The target is large ribosomal subunit protein bL21 from a Patescibacteria bacterium: MKAVIKTGGKQYLVGENDVLVVDKLPEAEAAKVTFNEVLLTADDEGKTVTLGTPTVAEAKVEAEVVQQFKDDKLRVFKMRRRKRYRKSMGHRQDLTKIKIVSITA

The starting antibody Fv, numbered sequentially along each chain: VH: EVQLVESGGNLVQPGGSLRLSCEVSGFTDDINFFSWVRQAPGQGLEWLSIIWFENMIYYAESVKDRFTISRPDSKNTLYLQMNSLRAEDTGTYFCARIDLENRFSLDVWGQGTTVTVSS VL: DIQMTQSPSSLSASVGDRVTITCQASQDIRNGLNWYQQKPGKAPKLLIYGASNLHTGVSSKFSGSGSGTHFTLTISSLQPEDIATYYCQQGQSVKFSFGGGTKVEIK

Modelled complex:
């Protein structure tokens, strides 16, 4: 079973047992998370695809928080104070790693 | 801003083949779905094909078994392989982005590429 | 497959007229109807999604209504820039389909 979920204003393609990184979620590590904004579901063989209106009724994706962490992949902004280039620290975005446990349609 | 550019349209004889490309440029965050739509000269729009996921591919009956949609994993490029072309396949071919949140509307279109099938 | 029947196939109206175009689906599509404008030589442009929702940047002179199998697009005051062909499209099924189009001209 595959699904497209919306969380944090972004869309993700997920399958059972997938591990992915999303924008920070409030739950602690090892906590269960349920996503109810499911835009589309499909079986693994591609025989049945269900389109949302805007969501697929009664569909949900259950995941587990694997890790809460920060990442410094964001661009560094150049500071103009005193018209000198200042060394800027990497901006770290709060991120959550999750594992998809089940997809119910 | 997302832009779509089709290419590969040409003059071809009946029974011939063409491959159309749709290149996505601009900022594209994550997952995007695209469809092919065509328009014969002076006629209406005809939906042709969509690829949702791996092996979840749908075609209009008019092109089934002759056309093949594909999307290589590492590229923002959509293809339409057209085989056994017929005169009625003449027209402008568009690719369009599907908005899953807004009732699967086609919210971004390319300008099209022209295919002419003539003896 | 879901067939979309659009009427009229063409119309001619005066500047300032209220124009109504209809679209009928062969089966229930709930609110899964989208409307497009296409000017000669141009790609189509999304106007309305989900029967009644105005797409970003589209003039409020356009409005949509309906559900189930019967839908309408209304242009509140026709202007020269509205000369175009208008299409409905259903987004209910995994296979999309378009109506035959309505060509709008000014007398």
């Amino acid at each position: 079973m595959k699904a497209v979920i919306k969380t944090g204003g972004k869309q993700y393609l997920v399958g059972e047992n997938d591990v992915l990184v999303v924008d920070k979620l409030p739950e602690a590590e090892a906590a269960k998370v349920t996503f109810n904004e499911v835009l589309l579901t499909a079986d693994d063989e591609g025989k049945t695809v269900t389109l949302g209106t805007p969501t697929v009724a009664e569909a949900k994706v259950e995941a587990e928080v694997v890790q809460q962490f920060k990442d410094d992949k964001l661009r560094v902004f150049k500071m103009r104070r005193r018209k000198r280039y200042r060394k800027s620290m990497g901006h770290r975005q709060d991120l959550t790693k999750i594992k998809i446990v089940s997809i119910t349609a | 801003e997302v832009q779509l550019v089709e290419s590969g349209g040409n003059l071809v004889q009946p029974g011939g083949s063409l491959r159309l490309s749709c290149e996505v440029s601009g900022f594209t965050d994550d997952i995007n779905f695209f469809s092919w739509v065509r328009q014969a000269p002076g006629q209406g729009l005809e939906w042709l094909s969509i690829i949702w996921f791996e092996n979840m591919i749908y075609y209009a009956e008019s092109v089934k078994d002759r056309f093949t949609i594909s999307r290589p994993d590492s590229k923002n490029t959509l293809y339409l392989q057209m085989n056994s072309l017929r005169a009625e396949d003449t027209g402008t071919y568009f690719c369009a982005r599907i908005d899953l949140e807004n009732r699967f509307s086609l919210d971004v279109w390319g300008q099209g590429t022209t295919v002419t099938v003539s003896s | 497959d879901i067939q979309m029947t659009q009427s009229p196939s063409s119309l001619s109206a005066s500047v300032g007229d209220r124009v109504t175009i209809t679209c009928q689906a062969s089966q229930d599509i709930r609110n899964g109807l989208n409307w497009y404008q296409q000017k000669p030589g141009k790609a189509p442009k999304l106007l309305i999604y989900g029967a009644s929702n105005l797409h970003t940047g589209v003039s409020s002179k356009f409005s949509g209504s309906g559900s189930g199998t019967h839908f309408t697009l209304t242009i509140s005051s026709l202007q020269p820039e509205d000369i175009a062909t208008y299409y409905c499209q259903q987004g209910q099924s995994v296979k999309f389909s378009f109506g035959g189009g309505t060509k709008v001209e000014i007398k």

All structures and binding effects here are computed, and none has been tested experimentally.

## Variant 1

The starting design is the first template, and each template stays until a variant outranks it. The substitutions here are heavy E101W, heavy R103Q and light G91W. Heavy E101 forms a salt bridge with target K6 and a hydrogen bond with Q11, heavy R103 rests on target T53, and light G91 grazes target L51.

The combination seems to diminish predicted affinity. Heavy W101 lies against target K6 and Q11 without either polar bond, a likely cost. Heavy Q103 lets go of target T53, which light W91 now reaches.

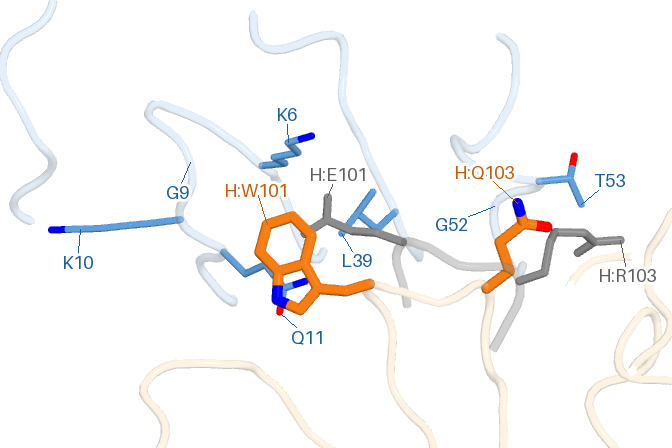
Heavy E101W and R103Q near target K6, Q11 and T53, with old side chains gray, new ones orange and target residues blue. In every panel, a dashed line is a polar contact in that particular model; the description keeps to bonds found in a majority of the models.

## Variant 2

Next come heavy I31N, heavy Y58F and light S93N. Heavy I31 nestles against target V4, Q11 and L13. Heavy Y58 skims target V49, and light S93 skims L51.

Against the target, these make for a worse predicted binder. Heavy F58 settles on target V49. Heavy N31 hydrogen-bonds to the target Q11 backbone but leaves V4 and L13, suggesting that this patch prefers a nonpolar partner.

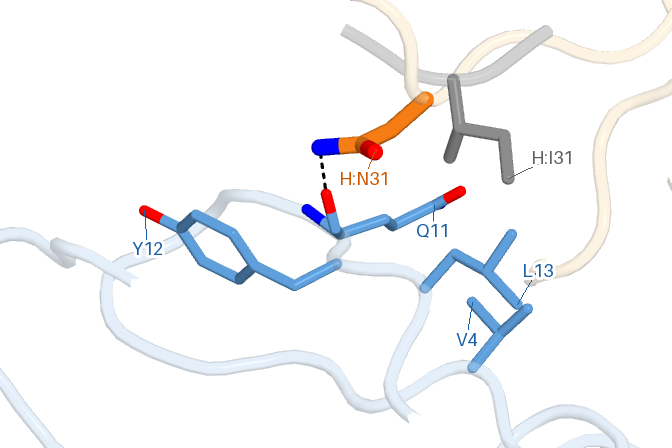
Heavy I31N beside target V4, Q11, Y12 and L13.

## Variant 3

Heavy M56Q is paired with light S93L. Heavy M56 lies across target A42, G46 and V49, while light S93 sits at the fringe of target L51.

In silico, affinity is on par with the template's. Heavy Q56 keeps those contacts and adds hydrogen bonds to target D43, which may only repay the cost of shedding water. Light L93 remains peripheral.

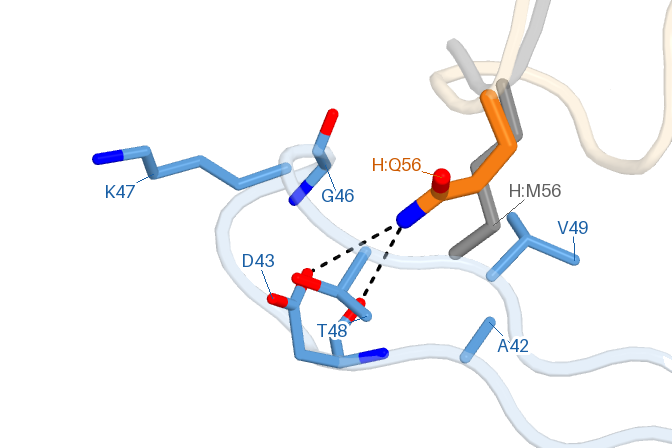
Heavy M56Q among target A42, D43, G46 and V49.

## Variant 4

Heavy M56I replaces the same methionine, and heavy R103Y replaces the arginine resting on target T53.

Provided both are present, the binder's hold is predicted to tighten, and this becomes the template. Heavy I56 lies along target K47, T48 and V49, while heavy Y103 finds no stable partner. Heavy W52 gains target V49, the heavy I31 backbone bonds to target Q11, and light R30 bonds to target T53. A branched, less flexible side chain may suit this strand, though neither substitution is tested alone.

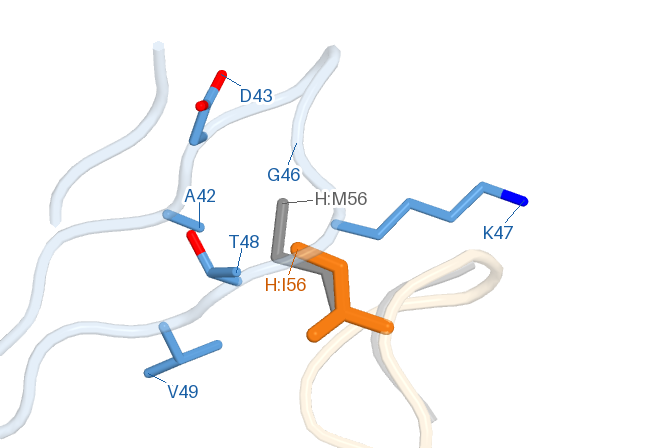
Heavy M56I next to target K47, T48 and V49.

## Variant 5

This variant combines heavy I56V, heavy F104I and light S93F. Heavy I56 follows target K47 to V49, heavy F104 covers target L51 and G52, and light S93 brushes L51.

Per the model, the set probably impairs recognition severely. Heavy V56 touches target G46 and V49 but drops K47 and T48, and heavy I104 retains only target L51. Light F93 adds no real contact. The smaller heavy-chain residues plausibly leave the surface underfilled.

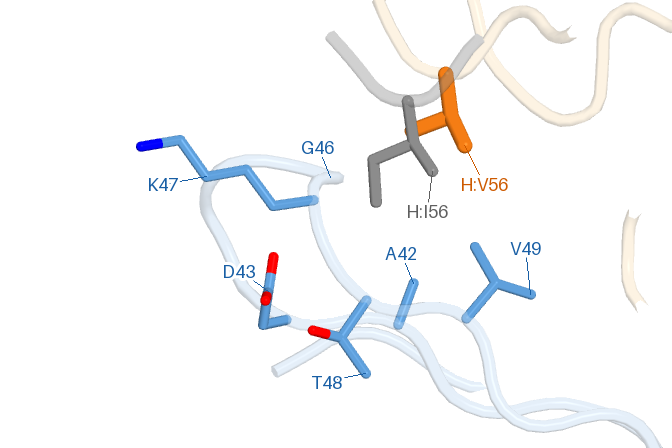
Heavy I56V near target G46, K47, T48 and V49.

## Variant 6

Heavy W52Y comes with light R30E. Heavy W52 spans target L40, V49 and L51, and light R30 hydrogen-bonds to target T53.

The pair seems to diminish predicted affinity sharply. Light E30 still bonds to target T53, but heavy Y52 reaches only L51. Tryptophan's broad double ring is probably needed to bridge this hydrophobic patch.

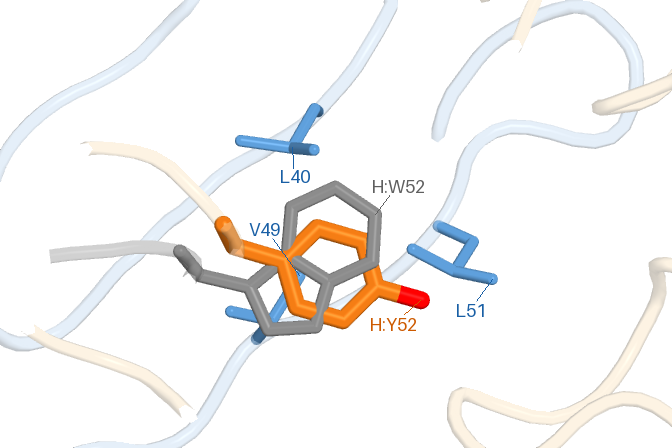
Heavy W52Y facing target L40, V49 and L51.

## Variant 7

Heavy L100R joins heavy F104I and light S93A. Heavy L100 touches target V4, heavy F104 covers target L51 and G52, and light S93 borders L51.

Against the target, these make for a far worse predicted binder. The complex cannot be modeled reliably, so its contacts are unknown. Placing a charge against valine while shrinking heavy 104 is a conceivable cause.

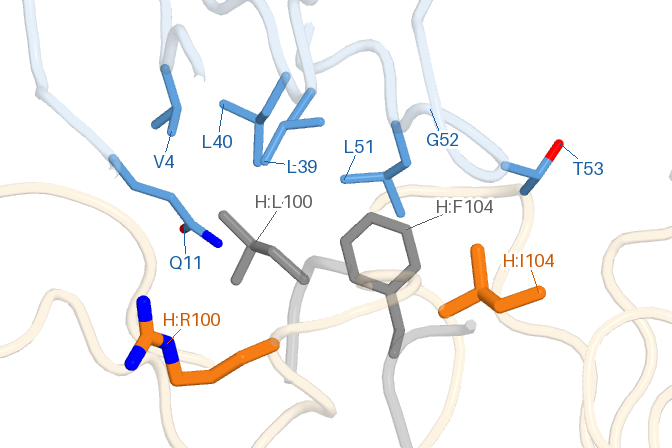
Heavy F104I and L100R with target V4, L39, L40 and L51.

## Variant 8

The substitutions are heavy D29E and L100P. Heavy D29 only grazes target K10 and Q11, while heavy L100 leans on target V4.

In silico, affinity declines relative to the template. Heavy E29 gains a salt bridge with target K10, but heavy P100 trades target V4 for L39, and the heavy I31 backbone loses its bond to target Q11. A salt bridge at the rim apparently cannot offset these losses.

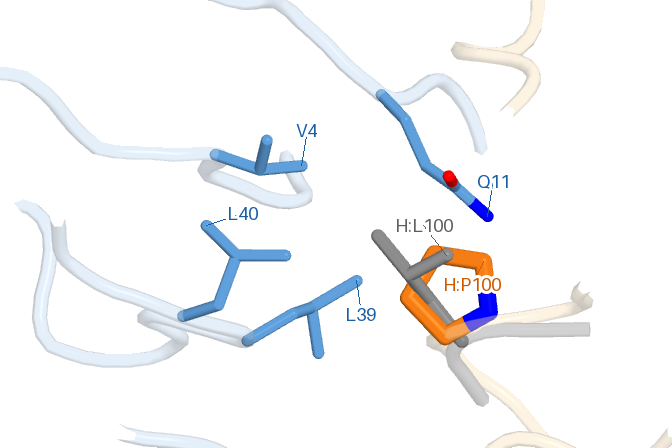
Heavy L100P near target V4, Q11 and L39.

## Variant 9

Heavy D29Y accompanies light S93L and V94M. Heavy D29 lies just short of target K10, light S93 skims target L51, and light V94 sits against V49 and L51.

With all three present, the binder's hold is expected to loosen greatly. Heavy Y29 meets target K10, and light L93 stays marginal. Light M94 shifts to target T48, abandoning V49 and L51, so a long side chain may fit poorly here.

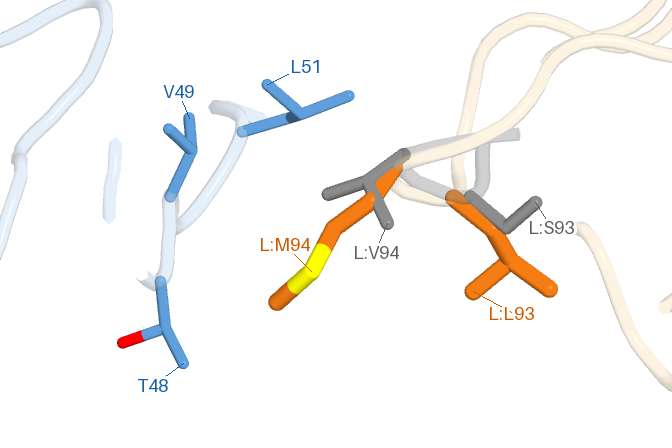
Light V94M and S93L beside target T48, V49 and L51.

## Variant 10

Heavy W52L and F104H are made with light N31G. Heavy W52 and F104 together cover target L40, V49, L51 and G52. Light N31 has no lasting contact.

Per the model, this probably impairs recognition. Heavy L52 keeps only target V49. Heavy H104 stays on target L51 and bonds to the G52 backbone, while light G31 remains unengaged. Reduced hydrophobic coverage is the likely cost.

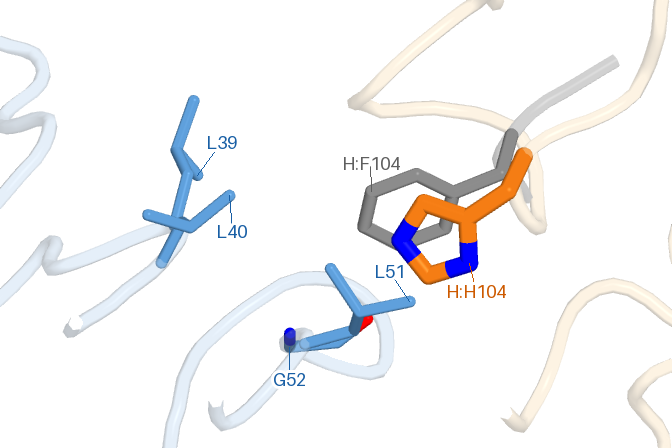
Heavy F104H near target L40, L51 and G52.

## Variant 11

This variant carries heavy D30S, L100P and E101D. Heavy D30 touches target Q11, heavy L100 touches target V4, and heavy E101 bonds to target K6 and Q11.

The trio seems to diminish predicted affinity. The shorter heavy D101 preserves the salt bridge to target K6 but misses Q11. Heavy S30 also recedes from target Q11, and heavy P100 again leaves V4. Keeping the charge alone appears insufficient.

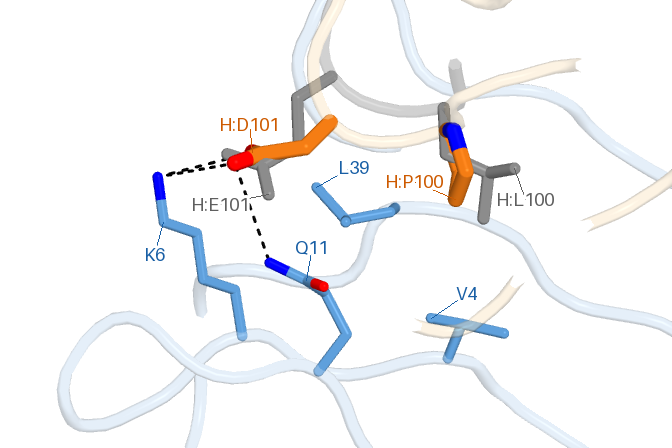
Heavy E101D and L100P with target V4, K6, Q11 and L39.

## Variant 12

Heavy F33I is paired with heavy L100A. Heavy F33 brushes target L40, and heavy L100 rests on target V4.

Against the target, these make for a much worse predicted binder. Heavy I33 stays marginal, and heavy A100 no longer reaches target V4. Heavy D30 and I31 also lose interactions with target Q11, so the larger residues may support neighboring loops as well.

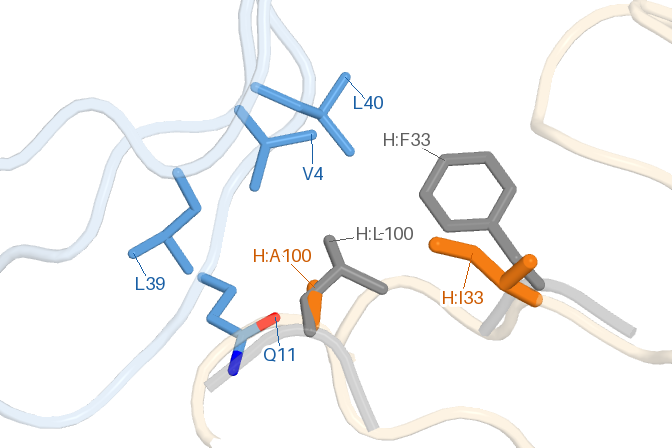
Heavy L100A and F33I near target V4, Q11, L39 and L40.

## Variant 13

Light Q92Y and V94P both alter CDR-L3. Light Q92 skims target L51 and T53, while light V94 contacts V49 and L51.

In silico, affinity improves, and this becomes the template. Light Y92 lays its ring on target T53, and light P94 keeps V49. Heavy Y103 now reaches target T53 and P54, though light R30 loses its bond to T53. Added aromatic contact and a stiffer loop may both contribute.

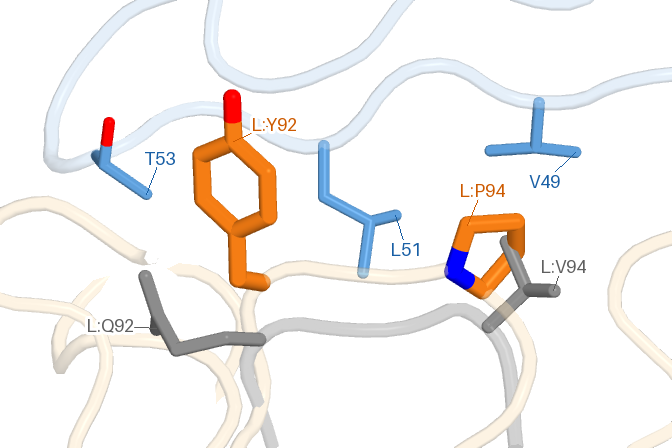
Light V94P and Q92Y beside target V49, L51 and T53.

## Variant 14

Heavy F104L comes with light S93R. Heavy F104 now contacts target L40, L51 and G52, and light S93 still borders L51.

Provided both are present, the binder's hold is predicted to loosen. Heavy L104 retains only target L51, while light R93 hardly engages. Leucine probably lacks the ring's breadth.

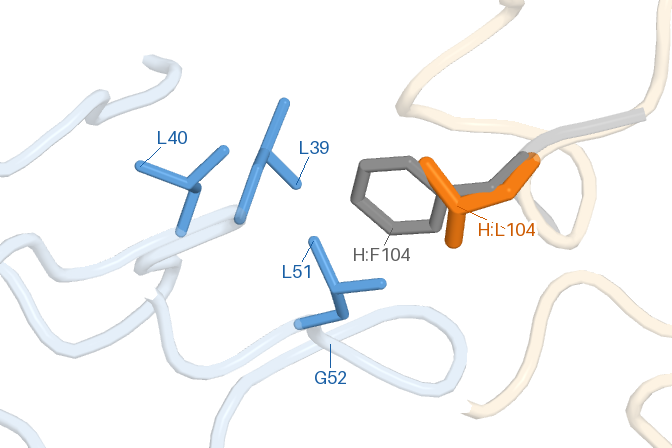
Heavy F104L facing target L40, L51 and G52.

## Variant 15

Heavy F104W enlarges the ring lying on target L40, L51 and G52. Light G91L adds a side chain where glycine grazes target L51.

Per the model, the pair probably impairs recognition. Heavy W104 touches target L39, L40 and L51 and bonds to the G52 backbone. Light L91 makes only glancing contact, and light Y92 loses target T53. Crowding from either substitution could outweigh the new contacts.

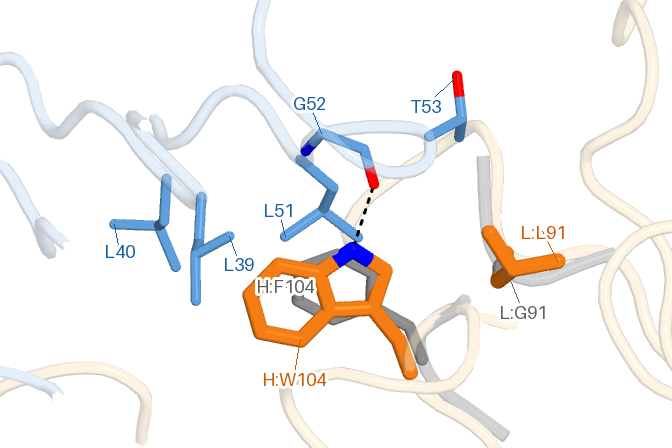
Heavy F104W and light G91L around target L39, L40, L51, G52 and T53.

## Variant 16

Heavy N55M is combined with light R30F. Heavy N55 skims target D44 and K47, and light R30 skims target T53.

The pair seems to leave predicted affinity intact. Neither new side chain settles on the target, and the old ones probably contribute little in this template.

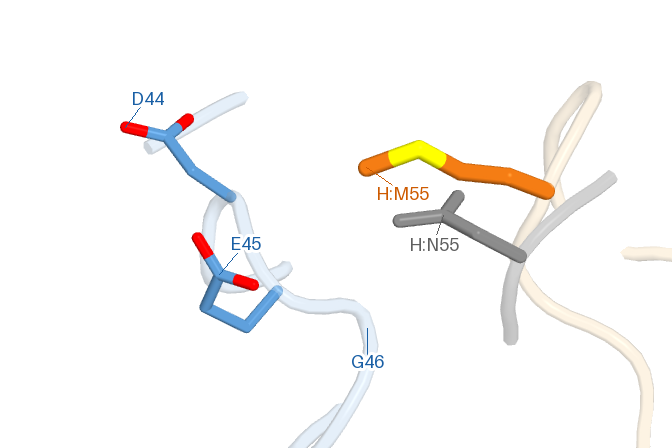
Heavy N55M near target D44, E45 and G46.

## Variant 17

Light S93M and F96Y replace residues at the margin of target L51.

Against the target, these make for an essentially unchanged predicted binder. Both new side chains remain at the margin, which likely explains the tolerance.

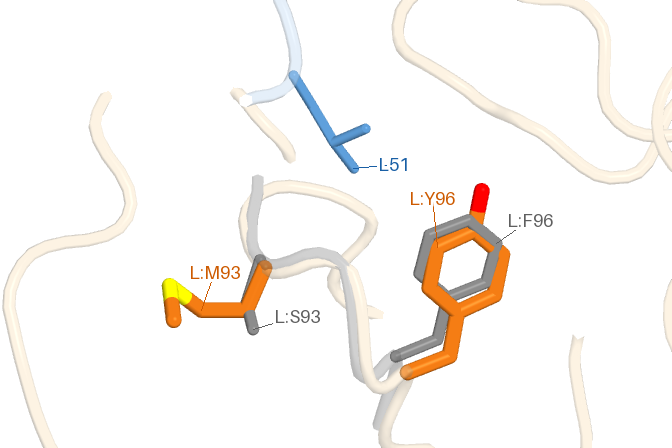
Light S93M and F96Y beside target L51.

## Variant 18

Heavy F53P and Y58F join light R30E. Heavy F53 contacts target L13, L40 and A42, heavy Y58 bonds to the target backbone at K47 and V49, and light R30 brushes target T53.

In silico, affinity improves, and the substitutions are kept. Heavy P53 preserves the phenylalanine's partners, and adjacent heavy E54 gains target K2, A42 and D44, perhaps because proline shapes the loop. Heavy F58 exchanges hydrogen bonds for nonpolar contact with target V49, and light E30 bonds to target T53. Heavy Y58F and light R30E each appeared in a poorer variant earlier, so a group's outcome need not describe its members.

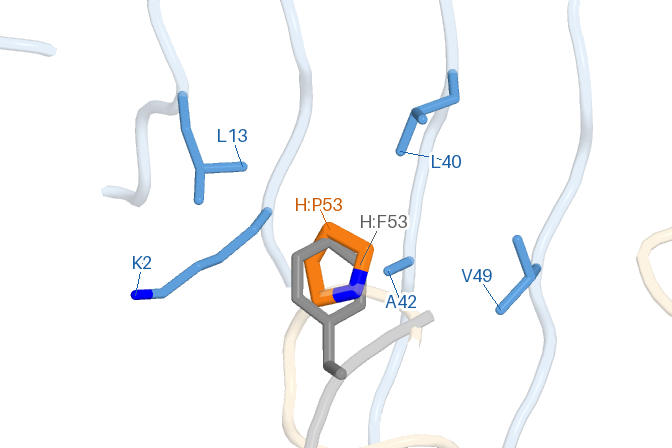
Heavy F53P among target K2, L13, L40 and A42.

## What the predictions favor

Variant 18 is the best design, with a confidently modeled interface and far better predicted binding than the start. It carries heavy F53P, M56I, Y58F and R103Y with light R30E, Q92Y and V94P: VH: EVQLVESGGNLVQPGGSLRLSCEVSGFTDDINFFSWVRQAPGQGLEWLSIIWPENIIFYAESVKDRFTISRPDSKNTLYLQMNSLRAEDTGTYFCARIDLENYFSLDVWGQGTTVTVSS VL: DIQMTQSPSSLSASVGDRVTITCQASQDIENGLNWYQQKPGKAPKLLIYGASNLHTGVSSKFSGSGSGTHFTLTISSLQPEDIATYYCQQGYSPKFSFGGGTKVEIK

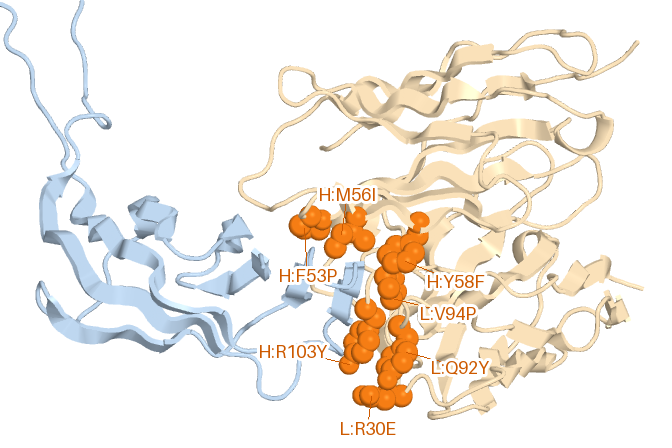
The final complex, with the target pale blue, the binder pale orange and side chains that differ from the start as orange spheres.

Because substitutions come in groups, each positional preference is an inference. The predictions favor broad nonpolar coverage of target L40, V49 and L51, centered on heavy W52 and F104. Heavy I56, heavy F58 and compact light P94 surround target V49, while heavy I31 and L100 cover target V4, and heavy P53 fits against L13 and A42.

At the edges, the models favor heavy E101, long enough to bond to both target K6 and Q11. Target T53 suits aromatic contact from light Y92 and heavy Y103, plus a hydrogen bond from light E30. Heavy 55 and light 93 and 96 look more permissive.

The predictions argue against shrinking heavy W52, replacing heavy F104 or L100, making heavy 31 polar, or lengthening light 94. Extra hydrogen bonds and salt bridges do not appear to compensate for lost hydrophobic fit.